User: What chemical problem does this site pose for a binder?

Reply: The target, a thioredoxin-like fold domain-containing protein from an unclassified Sulfurospirillum, offers a mostly helical surface where acids and bases lie beside hydrophobic side chains. A binder has to cover the greasy parts while accommodating both kinds of charge. All structures and binding effects here are computed, with no experimental measurement behind them.

User: I have these sequences, numbered sequentially along each chain rather than by an antibody scheme.

Target: MYVLKLFLRVAFVFFISSHTVFAQNYELKCVAEKALKEKKLLLISVVSENCYFCKKMDKDVFSNKRVIKKIHKQYERIAIIAGVESIPNFLHVEAYPTNFLIDPKTFNIIDEYVGYIGAKDFLELLDMVYKLEMSHKNVEND

Starting nanobody: QVQLQESGGGLVQAGGSLRLSCAASGSIDDSSLMGWYRQAPGKQREFVAISVRRRKRLAGSVKGRFTISRDNAKNTVYLQMNSLEPEDTAVYYCNVDSDDNNYWGQGTQVTVSA

The two are predicted to dock like this:
């Protein structure tokens, strides 16, 4: 009875872990497909709990009306909390926050921003990358 | 409404230099994208250089030879073209992208002779 209960607990934990990884990969794929359909890029924000500069960016940048409008028009955004959620294997994160601009078709990292960036600078980076990437894609698709 | 006037094109021998200017009229903030595209005969228009405030990007084919700069007081963007090659022969167009409004100049011819 004790050995059977332990076996069932180990199998249950392994099963839950596999489903959690699968569900997260599926969510990323769905968001990427939406971005492709709407002619947008991906923005993946990787943060941690109790991160001062992550909270500062949320307050100064991701709550800014112009940034919200620009992201909604040009990007599909995912925020990942390290330690709570798994970070996709193709992302190498050494500090928080880190913001990745990603091609939704290939998952190539177009640009990577480590640490705090203010709203005006972030707007300019988002807009410049979008213009360059969508101009290139339009030429290739023609 | 923004109007763009390019200048500085012309004929130059290979290895030479030219400086293109684009003066923009109207209200342009420093977060507007300003840059240069070019179109050679029989080819599609292609990216050359872009700037926003203090950030710059150049096409791989012109890196190390061309430089983009901006004078916000004059609403003017410059393209310094050094070590020119015959393959740089094209009409060069100024572009301004401001609040999702895309403005193009009429173009200036650059011809690089062997």

How do they meet?

Reply: The binder's L33, F47, I50 and V52 lie against the target's stretch from E124 to L132. Binder arginines 53, 54, 55 and 57 pair with target acids, and binder aspartates 30, 97 and 100 with target lysines. Each trial makes one mutation in the template, the best design so far, and is compared with it.

User: What does D to I at position 97 do?

Reply: Predicted binding is greatly reduced. In CDR3, D97 rests against the target's K131 and forms a salt bridge with it. The variant cannot be placed reliably, but isoleucine has no charge to sustain that pairing.

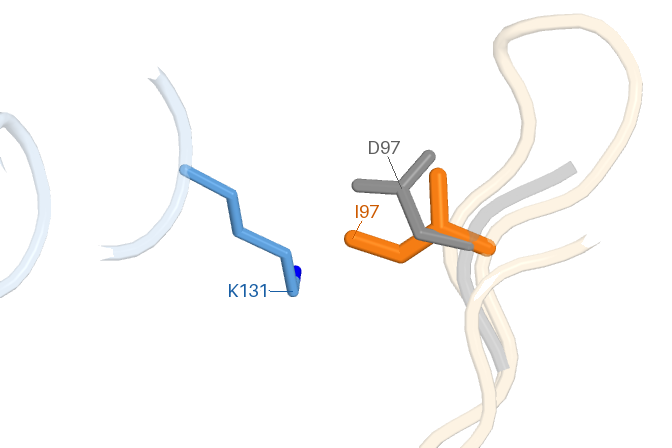
D to I at position 97 near K131, overlaid on the template's pose, with the old side chain gray, the new one orange and target residues blue. These views use one predicted model apiece and draw its polar contacts as dashes; the text goes by what most predictions agree on, which may be fewer bonds.

User: And N to R at position 102?

Reply: This is strongly disfavored by the calculation. N102, also in CDR3, only grazes the target's K131. No dependable pose emerges, though repulsion between arginine and that lysine is a plausible cause.

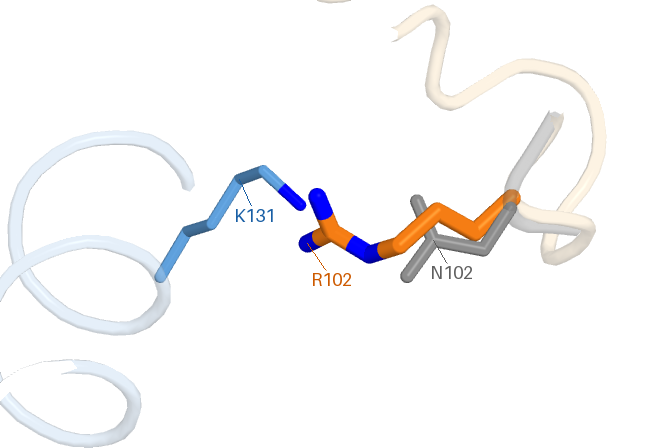
N to R at position 102, overlaid on the template's pose beside the target's K131.

User: What about N to Y at position 95?

Reply: The variant is a far poorer predicted binder. N95 in CDR3 hydrogen-bonds to the target's K131, and a bulky ring may not fit there. Its placement is too uncertain to tell.

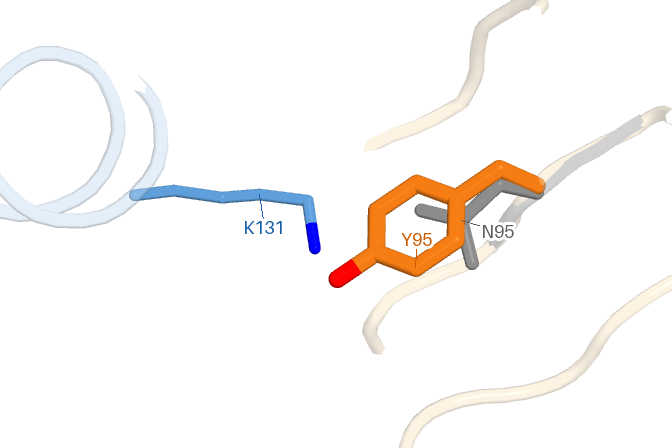
N to Y at position 95, overlaid on the template's pose with the target's K131.

User: How does R to F at position 55 fare?

Reply: Predicted binding is improved, and this becomes the template. In CDR2, R55 forms a salt bridge with the target's D121 and touches L125 and M128. Phenylalanine instead lies against D121, E124 and L125. A ring probably suits this partly hydrophobic spot, while the binder's R53 and R54 still supply charge for D121. The gain comes despite lost contacts from the binder's I50 and N95 to K131, and from D100 to K73.

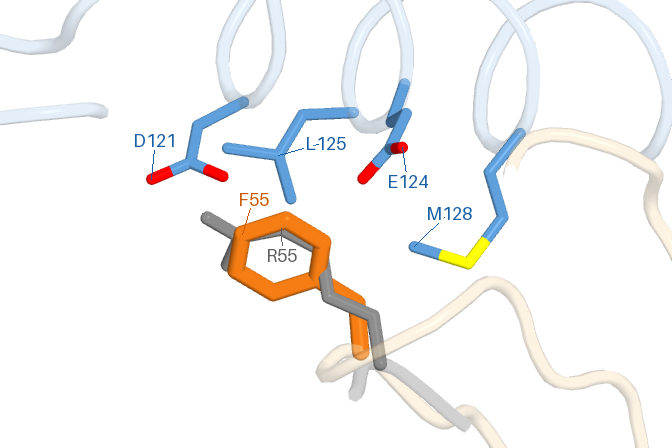
R to F at position 55 among the target's D121, E124, L125 and M128.

User: What happens with D to H at position 30?

Reply: It is computed to be highly unfavorable. D30 in CDR1 pairs with the target's K120, although it also sits near the like-charged E124. The variant's pose is uncertain, but mostly neutral histidine presumably gives up more attraction than it relieves repulsion.

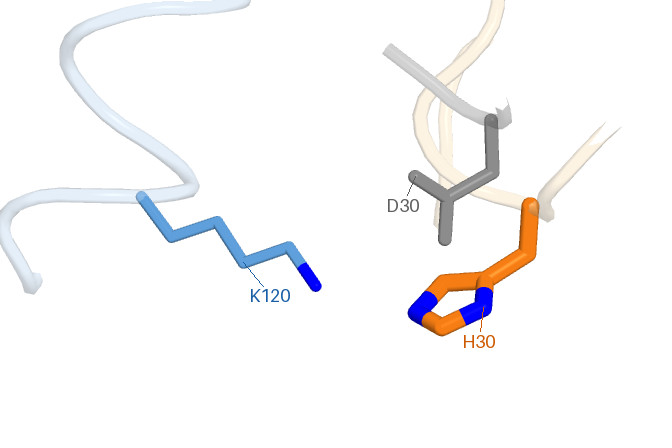
D to H at position 30 beside the target's K120.

User: And R to N at position 53?

Reply: A much weaker binder is expected. R53 in CDR2 bridges to the target's D121 and E124 and lies along K120, despite their shared charge. Asparagine keeps only a contact with E124. The binder's D100 gains a salt bridge with K73, which apparently cannot offset the two lost.

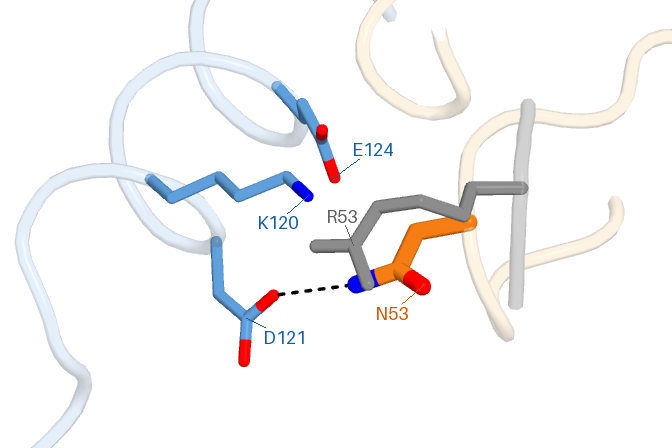
R to N at position 53 with the target's K120, D121 and E124.

User: What does R to H at position 57 give?

Reply: Predicted binding is sharply reduced. R57 in CDR2 reaches the target's D111, on a strand, for a salt bridge while lying across M128 and L132. Histidine probably lacks the reach and charge for both jobs, though the variant has no trustworthy pose.

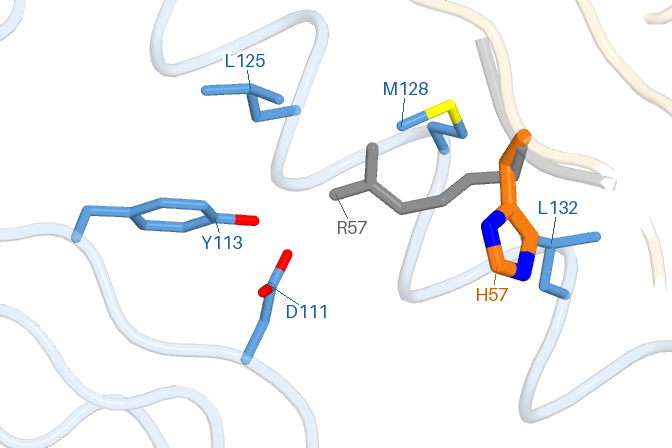
R to H at position 57, overlaid on the template's pose near the target's D111, M128 and L132.

User: How about I to E at position 50?

Reply: The mutation is heavily disfavored by the calculation. I50 in CDR2 sits against the target's M128 and L132. Where the variant settles is unclear, but burying a carboxylate on that hydrophobic patch is likely costly.

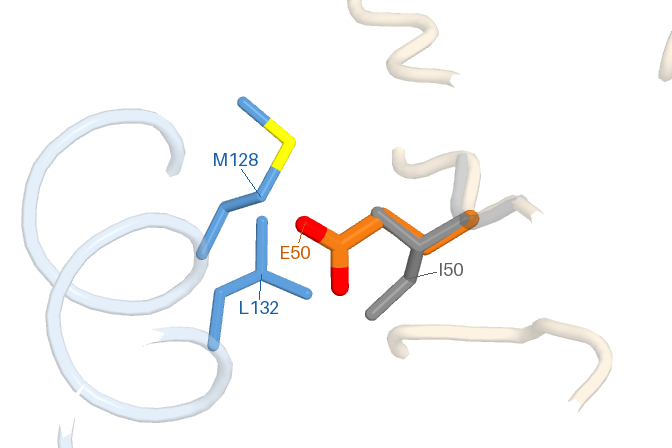
I to E at position 50, overlaid on the template's pose with the target's M128 and L132.

User: And D to R at position 97?

Reply: This is a much poorer predicted binder, with no reliable pose. Arginine replaces the acid paired with the target's K131 by a like charge. Together with the isoleucine trial, this suggests that the negative charge matters.

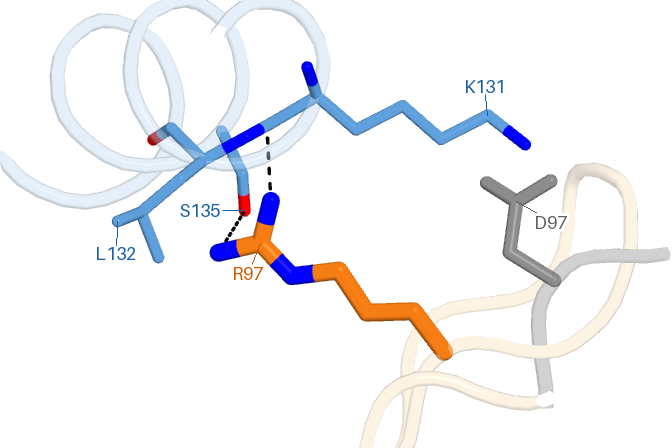
D to R at position 97 near the target's K131, L132 and S135.

User: What about V to H at position 52?

Reply: The change is computed to be very unfavorable. V52 in CDR2 nestles against the target's E124 and M128. The variant cannot be positioned with confidence, but a ring may crowd the helix.

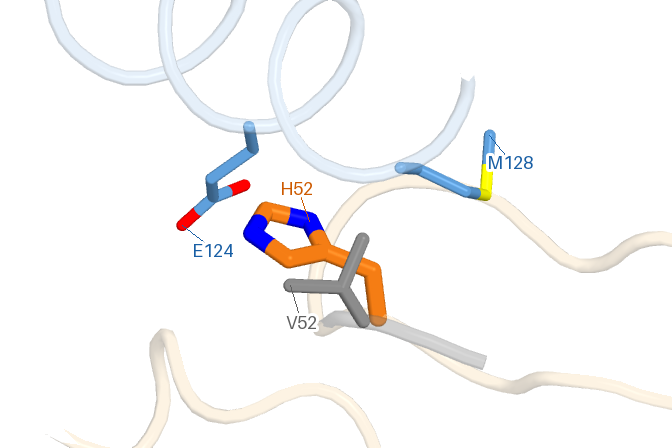
V to H at position 52, overlaid on the template's pose with the target's E124 and M128.

User: And V to K at position 52?

Reply: Predicted binding is again greatly reduced. Lysine could in principle pair with the target's E124, yet no credible pose results. Like histidine, it is larger than valine, so space may be the limit.

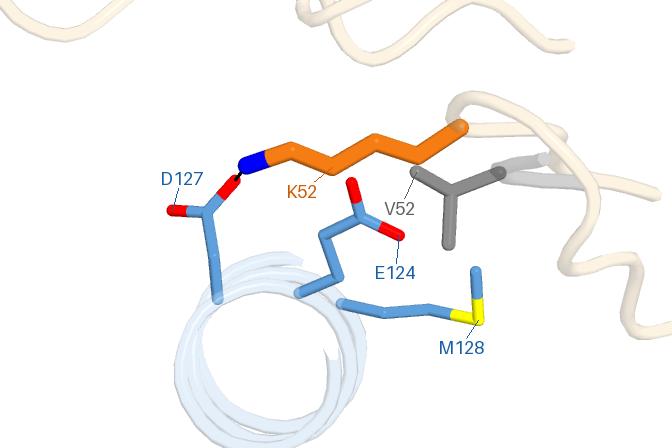
V to K at position 52 near the target's E124, D127 and M128.

User: What does R to D at position 53 do?

Reply: The variant is expected to be a far weaker binder. Its pose is unresolved, but aspartate would forfeit both salt bridges and probably repel the target's D121 and E124.

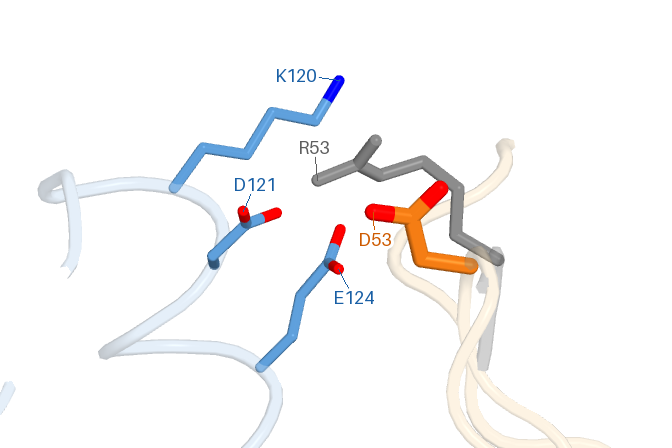
R to D at position 53, overlaid on the template's pose with the target's K120, D121 and E124.

User: How does S to R at position 31 turn out?

Reply: It is strongly disfavored by the calculation. S31 in CDR1 touches and hydrogen-bonds to the target's E124. Arginine makes a salt bridge there, and the binder's R54 gains contact with D121. However, the new side chain also presses on the target's K120 and approaches R66, so those positive neighbors may outweigh the new pair.

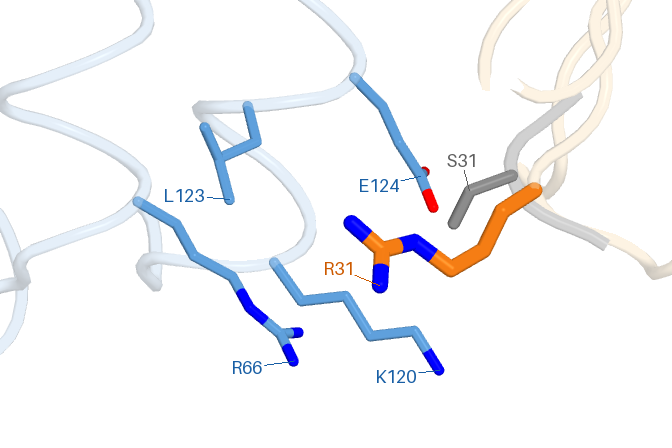
S to R at position 31 among the target's R66, K120, L123 and E124.

User: And R to Y at position 57?

Reply: This makes a far poorer predicted binder, without a dependable pose. Tyrosine might cover the target's M128 and L132, but it cannot replace the salt bridge to D111.

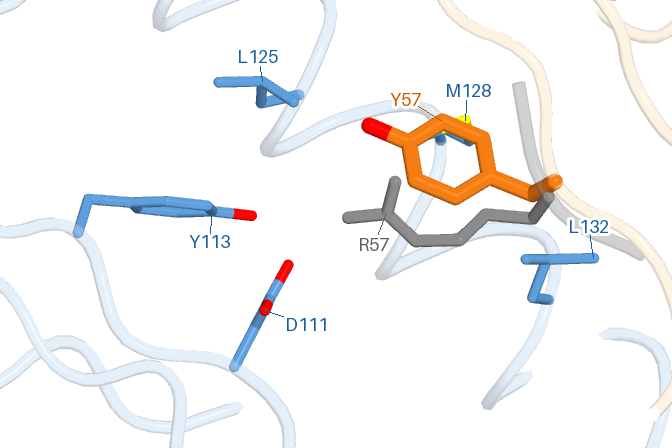
R to Y at position 57, overlaid on the template's pose near the target's D111, M128 and L132.

User: What about V to G at position 52?

Reply: The mutation is computed to be favorable and joins F55 in the template. Glycine hardly meets the target's E124 and M128, which valine touched, and the pose shifts. The backbones of the binder's R53 and R54 now hydrogen-bond to E124, and I50 regains contact with K131. The binder's S31 loses its hold on E124, while D30 moves clear of that acid. Removing the side chain plausibly lets the loop backbone approach the helix, consistent with the results for histidine and lysine.

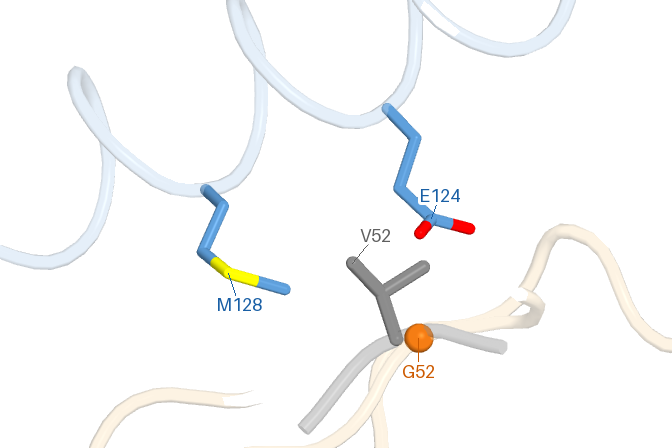
V to G at position 52 beside the target's E124 and M128.

User: What happens with R to K at position 57?

Reply: Predicted binding is reduced. Lysine keeps the salt bridge with the target's D111 and the contacts with M128 and L132, so these do not explain the drop. Arginine's broad, flat tip may simply fit better.

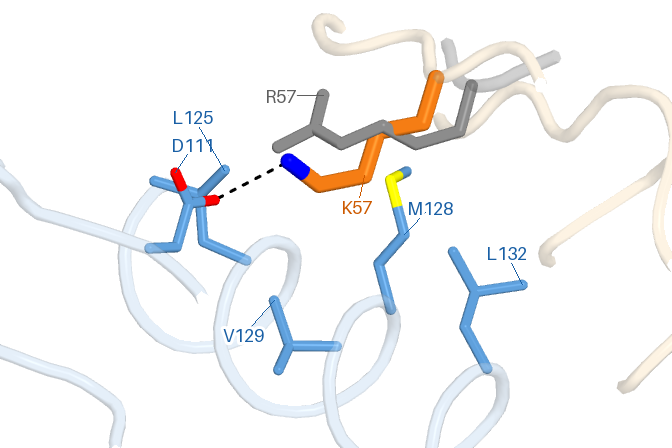
R to K at position 57 with the target's D111, M128 and L132.

User: And R to I at position 53?

Reply: A weaker binder is expected. Isoleucine retains the backbone hydrogen bond to the target's E124 but loses the salt bridge with D121 and the contact with K120. The binder's D30 also loses its pairing with K120. As with asparagine and aspartate, a long positive side chain seems to be missed.

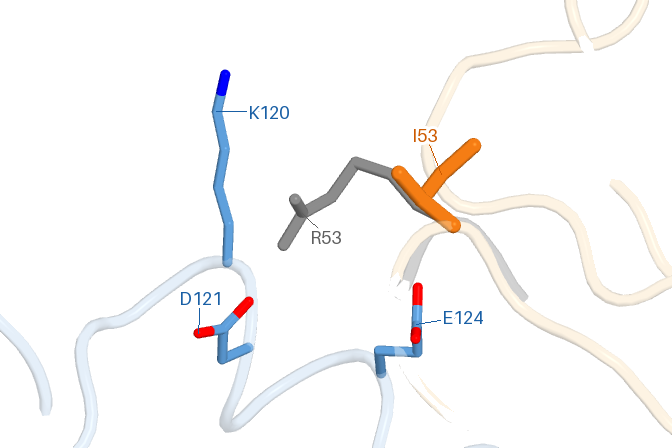
R to I at position 53 with the target's K120, D121 and E124.

User: Which design is best overall?

Reply: The one carrying R to F at position 55 and V to G at position 52. It is a far better predicted binder than the start, though its modelled interface is only moderately certain.

Final nanobody: QVQLQESGGGLVQAGGSLRLSCAASGSIDDSSLMGWYRQAPGKQREFVAISGRRFKRLAGSVKGRFTISRDNAKNTVYLQMNSLEPEDTAVYYCNVDSDDNNYWGQGTQVTVSA

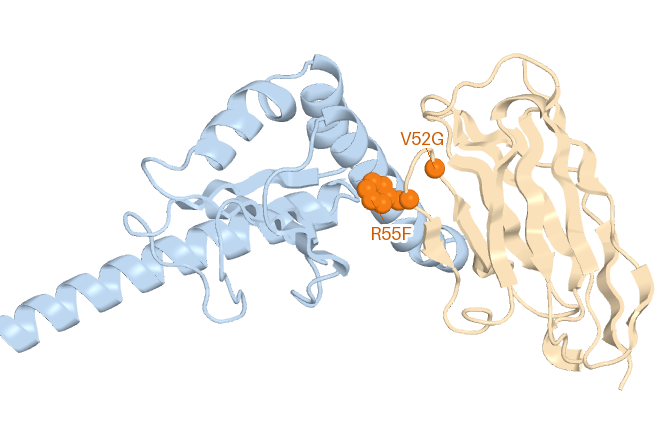
The final complex, with the target pale blue, the binder pale orange and the changed positions as orange spheres.

User: So what does this target want from a binder?

Reply: The predictions favor a hydrophobic center ringed by matched charges. The binder's L33, F47, I50 and F55 together cover the target's L125, M128 and L132. Glycine is preferred at binder position 52, apparently so that the CDR2 backbone can bond to the target's E124.

Around that center, they favor binder arginines at 53, for D121, and at 57, for D111, where even lysine falls short. Aspartates are preferred at 30, for K120, and at 97, for K131, as are asparagines at 95 and 102 beside that same lysine. The binder's R54 also pairs with D121, and D100 with K70 and K73, though these two, like L33 and F47, are untested by mutation.

The calculations argue against an acid at binder position 50 or 53, bulk at 52 or 95, rings at 57, and arginine at 31, 97 or 102, where the target is already positive.